# Side-chain swaps in a nanobody against a DUF2283 protein

The target is a DUF2283 domain-containing protein from Actinomycetes.

Target sequence: MQISYDAPADAAYIRLGGPLTPGQASQQLHSIQTPGGRGEITLDFDDAGHLLGVEVLSASAVLSPEVLAAATALD

Starting nanobody, numbered sequentially rather than by an antibody scheme: EVQLLESGGGEVQPGGSLRLSCAASGFTSLPKYMSWYRQAPGKQREWVSTIRLAGVAHYAESVKGRFTISRDNAKNTLYLQMSSLRAEDTAVYYCATTNSGYDGDPSEIPFDYWGQGTLVTVKP

Structure prediction before any mutation:
Amino acid sequence: MQISYDAPADAAYIRLGGPLTPGQASQQLHSIQTPGGRGEITLDFDDAGHLLGVEVLSASAVLSPEVLAAATALD
Amino acid sequence: EVQLLESGGGEVQPGGSLRLSCAASGFTSLPKYMSWYRQAPGKQREWVSTIRLAGVAHYAESVKGRFTISRDNAKNTLYLQMSSLRAEDTAVYYCATTNSGYDGDPSEIPFDYWGQGTLVTVKP
């Protein structure tokens, strides 16, 4: 399980497995509000309905500083 | 005013490569979804690829493995690296953005803003 973070967008991605391959994330549930409206979450699934990962927007308001410090920068 | 400006189109031989760019300006926040579409003369517009803020990318089956979408959130710029180009890739390529989410298939996301397009011609 790995976390990546893009600071300009304040967006993080939590991968449950290895790196996503092109087209693997074929289904999503979008715009899930976090408590207090501090950010939002999108869930990504494969064709079989397996959860692949989680996109976190406003990540600095939703993820702890310890979690963000462990994240890899997005390129 | 909101603008999307594509560039990088041109003529290329089969098997060649091109890199398209789309500079987005006038947005108050970064678009959640940025996408490439294409339209060959006389054909319906076709979805090519979509990328999200955190870098998750989705591809049409016809381009998977040959095209790579990316975005630079610091510059609010979208890219499409095209390789192994074929005659059927000849089209006007359009950049599109939206902040609207869509549950289910990413190819069905309705986009709000569109660029003018850039022509890619793959010679026979």

All structures here are predicted, and the binding outcomes are computed from them rather than measured.

## 1. V56K and D103L

Carrying V56K and D103L, the nanobody is predicted to bind worse than the starting design, which remains the incumbent. Val56 in CDR2 rests against target Tyr13 and Leu20, and Asp103 in CDR3 against target His30. The variant has no reliable pose. A charge may suit the hydrophobic Tyr13 patch poorly, but either swap could be responsible.

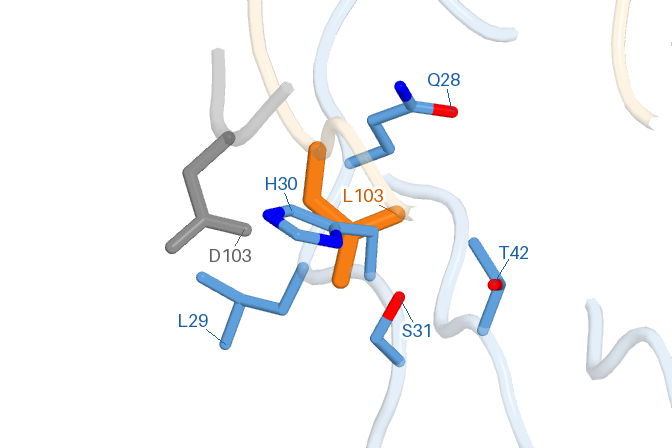
D103L overlaid on the earlier pose near target Gln28, His30 and Ser31, with the old side chain gray, the new one orange and target residues blue. Dashes in these pictures mark polar contacts in a single prediction; a bond that most other predictions lack is treated as absent in the text.

## 2. G101L

Benchmarked against the incumbent, the G101L variant ranks lower for predicted binding and is dropped. Gly101 in CDR3 only grazes target His30, and the leucine variant cannot be placed confidently. A bulky hydrocarbon probably fits poorly beside the target's polar His30, Ser31 and Glu40.

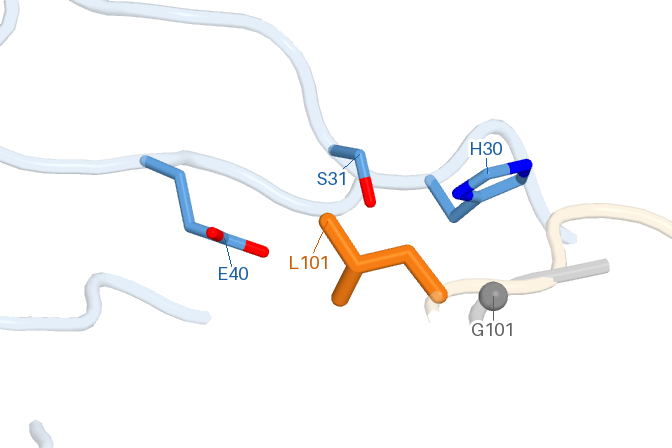
G101L overlaid on the earlier pose beside target His30, Ser31 and Glu40.

## 3. Y33N and L53N

What Y33N and L53N do to predicted binding is weaken it, so the incumbent stays. Tyr33 in CDR1 hydrogen-bonds to target Gln28, while Leu53 in CDR2 lies against target Leu57. The variant's contacts are uncertain, but asparagine may be too short for the first role, too polar for the second, or both.

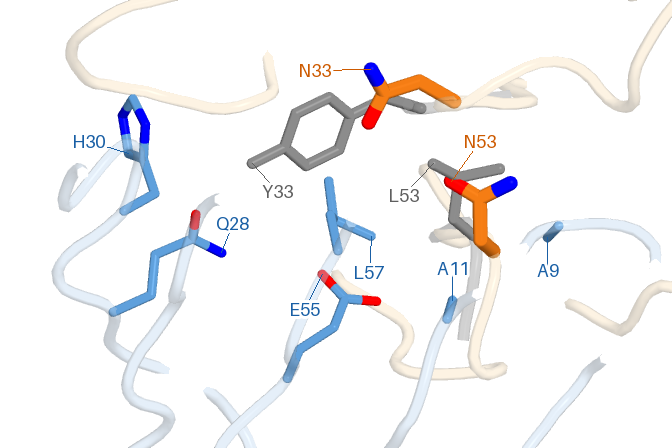
L53N and Y33N with target Gln28, His30, Glu55 and Leu57.

## 4. G101S and D103T

Given G101S and D103T, the nanobody is expected to bind much as before, and the incumbent stands. Ser101 brushes target Ser31 and Glu40, where glycine brushed target His30. Thr103 keeps the aspartate's contact with His30, suggesting that binder position 103 does not need a negative charge here.

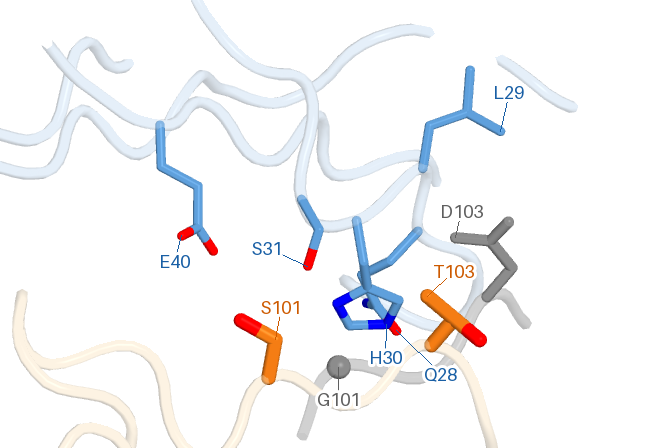
D103T and G101S near target His30, Ser31 and Glu40.

## 5. R52H and Y59S

With R52H and Y59S included, the nanobody is predicted to underperform the incumbent, and neither CDR2 swap is kept. Arg52 forms salt bridges with target Asp44 and Glu55 and a hydrogen bond with target Gln28; Tyr59 leans on target Pro22. No dependable pose emerges. Histidine, shorter and mostly neutral, probably cannot bridge both acids, though its effect is not isolated.

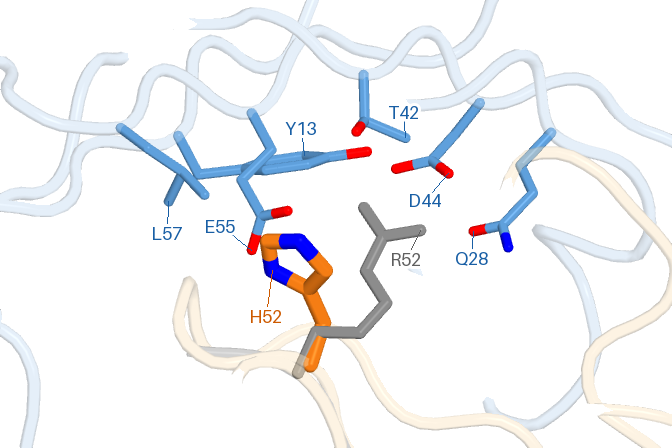
R52H overlaid on the earlier pose near target Gln28, Asp44 and Glu55.

## 6. G101D and I109T

Carrying G101D and I109T in CDR3, the nanobody is predicted to bind better and becomes the incumbent. Where glycine hardly reached target His30, Asp101 sits against it and hydrogen-bonds to target Ser31, despite the like charge of target Glu40 nearby. Binder Lys64 also gains contact with target Gly23. Position 109 has no consistent contact before or after, so Asp101 is the easier explanation, but the pair is not separated.

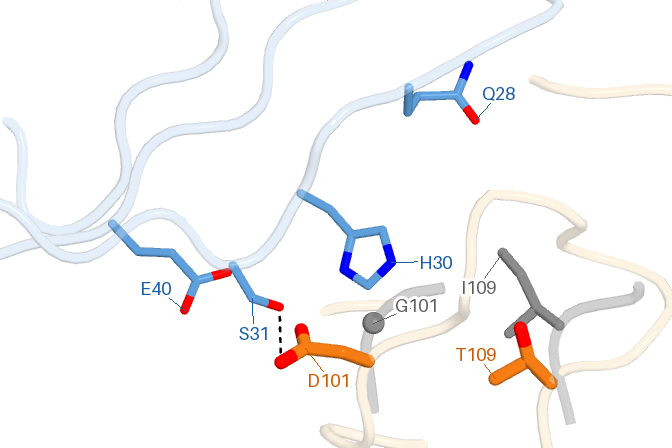
G101D and I109T with target Gln28, His30, Ser31 and Glu40.

## 7. R52F

Benchmarked against the new incumbent, R52F ranks far lower for predicted binding and is discarded. Binder Arg52 pairs with target Asp44 and Glu55, whereas the variant finds no convincing placement. Phenylalanine offers bulk without charge or hydrogen-bond donors, so this single swap suggests that the salt bridges anchor the interface.

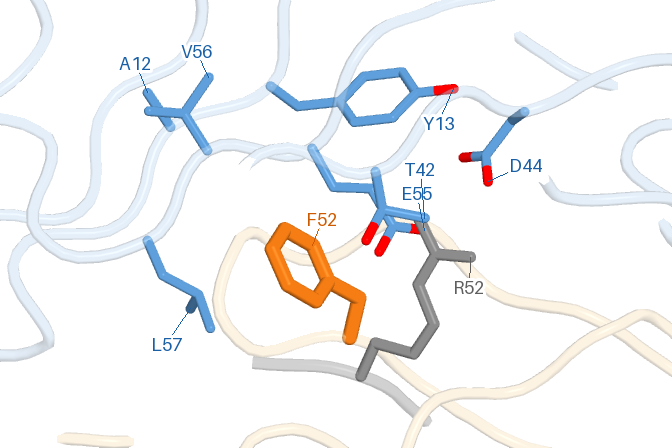
R52F near target Tyr13, Asp44 and Glu55.

## 8. K32L

What K32L does to modelled binding is weaken it sharply, so lysine stays. Lys32 in CDR1 makes a salt bridge with target Glu40 and lies along target Leu57. The variant's pose is unresolved. Leucine could supply nonpolar contact but cannot pair with an acid, which points to charge as the important loss.

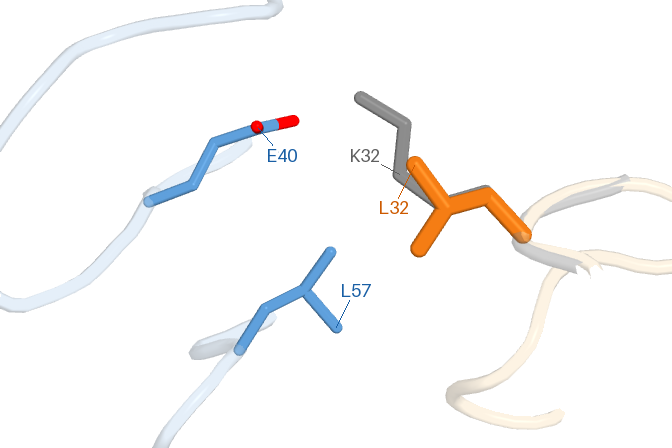
K32L overlaid on the earlier pose beside target Glu40 and Leu57.

## 9. A54K and G104L

Given A54K and G104L, the nanobody is expected to bind far worse, and both are dropped. Ala54 in CDR2 nestles against target Tyr13 and Glu55, with a backbone hydrogen bond to the latter. Gly104 in CDR3 skims target Gln28. The variant cannot be positioned reliably; lysine may overfill the alanine's space, or losing glycine may distort CDR3.

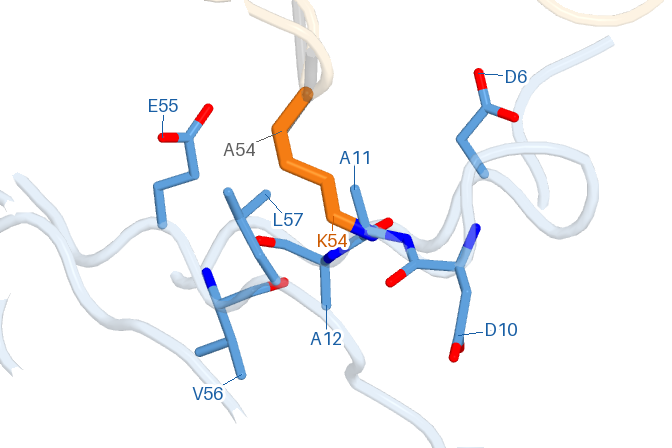
A54K overlaid on the earlier pose near target Ala11, Glu55 and Leu57.

## 10. D105P

With D105P included, the nanobody is predicted to outbind the incumbent and replaces it. Neither aspartate nor proline holds a steady target contact at this CDR3 position, but binder Lys32 gains a hydrogen bond to target Ser31. Direct contacts at 105 do not explain the gain. Proline may stiffen the loop favorably, or shedding a negative charge may help against an acidic target.

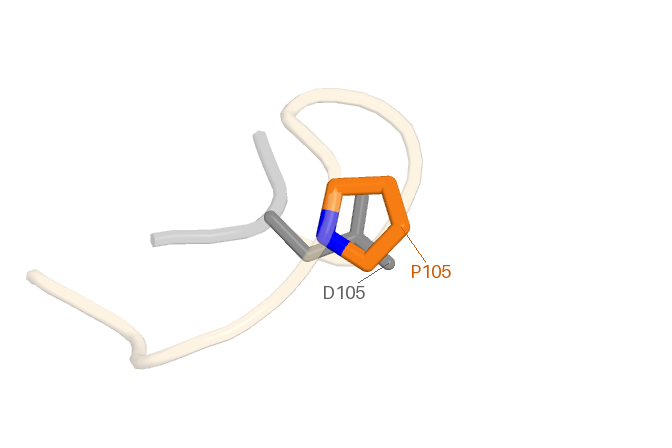
D105P, with no target residue close enough to be drawn.

## 11. L53Q and Y59E

Carrying L53Q and Y59E, the nanobody is predicted to bind far worse than the incumbent, which is retained. Gln53 still touches target Leu57 and adds a hydrogen bond to the backbone of target Ala9. Glu59 still meets target Pro22, and binder Ala57 gains a backbone hydrogen bond with target Gly23.

However, binder Lys32, Arg52 and Lys64 lose their packing against target Leu57, Glu55 and Pro22, respectively. The new hydrogen bonds apparently do not compensate for a looser fit, though neither swap can be blamed alone.

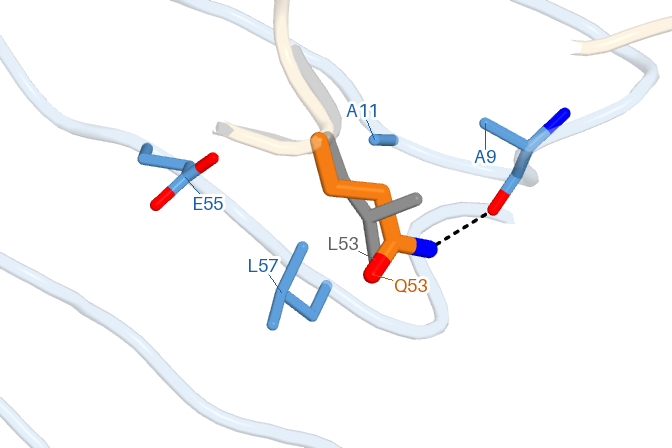
L53Q with target Ala9, Ala11, Glu55 and Leu57.

## 12. A54V and Y102R

Benchmarked against the incumbent, the variant with A54V and Y102R ranks far lower for computed binding and is set aside. Binder Ala54 fits against target Tyr13 and Glu55, and Tyr102 in CDR3 makes a backbone hydrogen bond to target His30. The new contacts cannot be read with confidence. Even valine's branch may crowd position 54, although arginine could also unsettle CDR3.

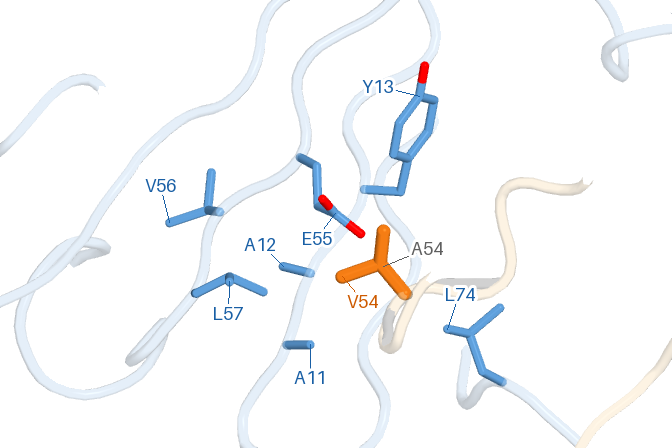
A54V overlaid on the earlier pose near target Ala11, Tyr13 and Glu55.

## 13. Y59N and P110D

What Y59N and P110D do to predicted binding is strengthen it, making this variant the incumbent. Asn59 only grazes target Pro22, where tyrosine rested, and CDR3 position 110 has no lasting contact either way. Binder Ala57 gains a backbone-to-backbone hydrogen bond with target Gly23, while binder His58 settles against Gly23 and hydrogen-bonds to the backbone of target Ala25.

Binder Val56 and Lys64 lose contact with target Leu20 and Pro22, respectively, but binder Asp101 is no longer close to the like charge of target Glu40. A smaller residue at 59 may let CDR2 approach the target loop, though P110D could contribute. The earlier serine and glutamate at 59 came with swaps at 52 and 53, so they do not settle this.

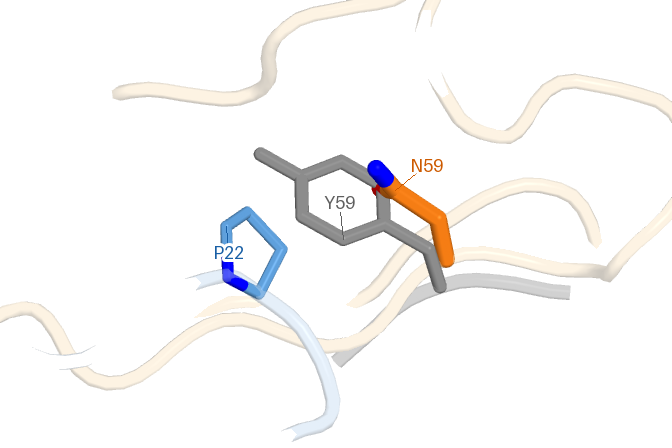
Y59N beside target Pro22.

## 14. L53W

Given L53W, the nanobody is expected to bind far worse, so leucine is kept. Binder Leu53 sits against target Leu57, and the tryptophan variant has no trustworthy pose. Both side chains are hydrophobic, so size and shape are the likely problem. Together with the paired asparagine and glutamine trials, this suggests a site for a medium-sized nonpolar residue.

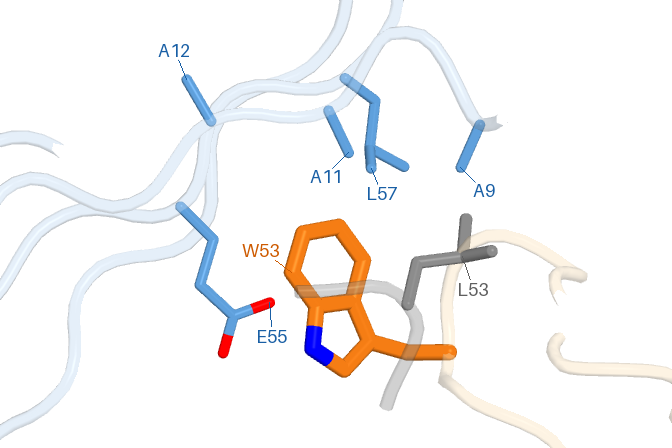
L53W near target Ala9, Ala11, Glu55 and Leu57.

## 15. A54N and D101T

With A54N and D101T included, the nanobody is predicted to fall far short of the incumbent, and neither is adopted. Ala54 contacts target Tyr13 and Glu55, and Asp101 engages target His30 and Ser31; where their replacements sit is unclear. Crowding at 54 is again plausible, but every enlargement there has come with another swap.

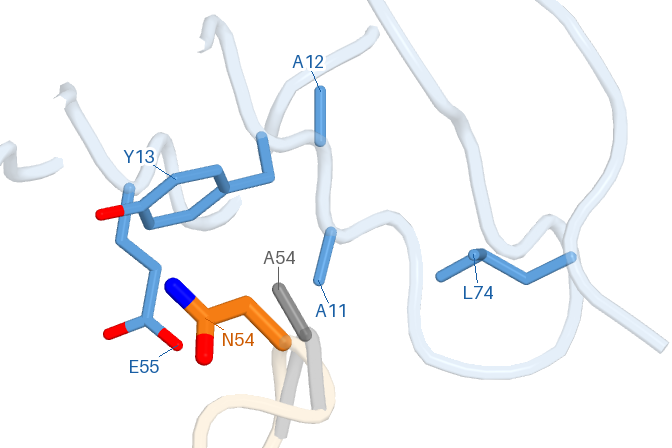
A54N overlaid on the earlier pose beside target Ala11, Tyr13 and Glu55.

## 16. Y33R and D101L

Carrying Y33R and D101L, the nanobody is predicted to bind far worse, leaving the incumbent in place. Tyr33 by now makes only glancing contact with target His30, while Asp101 touches His30 and hydrogen-bonds to target Ser31. The variant yields no reliable pose. Leucine's side chain cannot make that bond and is also unfavorable alone in trial 2, though Arg33 may add to the loss.

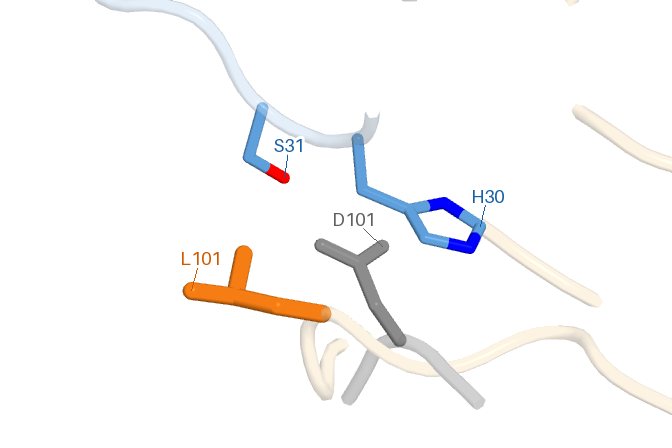
D101L overlaid on the earlier pose beside target His30 and Ser31.

## Final design

The best design comes from trial 13 and carries Y59N, G101D, D105P, I109T and P110D. Its predicted binding is far better than that of the starting nanobody, and its interface is modelled with moderate confidence.

Final sequence: EVQLLESGGGEVQPGGSLRLSCAASGFTSLPKYMSWYRQAPGKQREWVSTIRLAGVAHNAESVKGRFTISRDNAKNTLYLQMSSLRAEDTAVYYCATTNSDYDGPPSETDFDYWGQGTLVTVKP

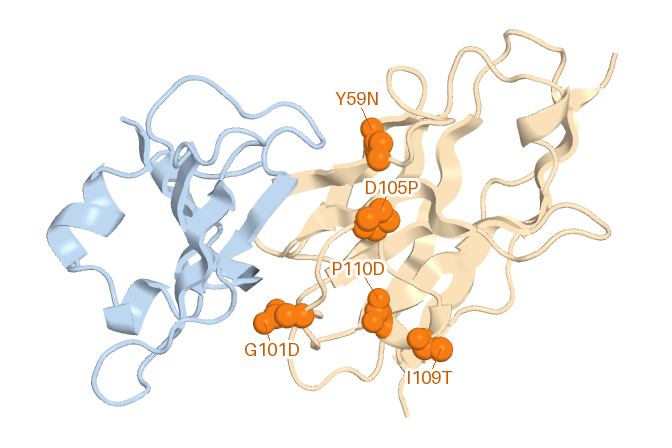
The final complex, with the target pale blue, the binder pale orange and side chains that differ from the start as orange spheres.

## What this target wants from a binder

The predictions favor long, positively charged side chains facing the target's acids: binder Arg52 against Asp44 and Glu55, and binder Lys32 against Glu40. Beside them they favor compact nonpolar packing, with Leu53 on target Leu57 and, less certainly, a residue as small as Ala54 against target Tyr13 and Glu55.

Around this core, the favored design relies largely on hydrogen bonds. Binder Asp101, Tyr102 and Asp103 engage the target's His30 and Ser31 loop, binder Ala57 and His58 meet the target backbone at Gly23 and Ala25, and the unvaried framework Asn73 bonds to target Asp6. Proline at binder position 105 helps without a steady contact of its own.

The predictions argue against removing the charge at binder positions 32 or 52, placing a large aromatic at 53, or placing leucine at 101. Paired swaps also caution against a polar residue at 53 and added bulk at 54.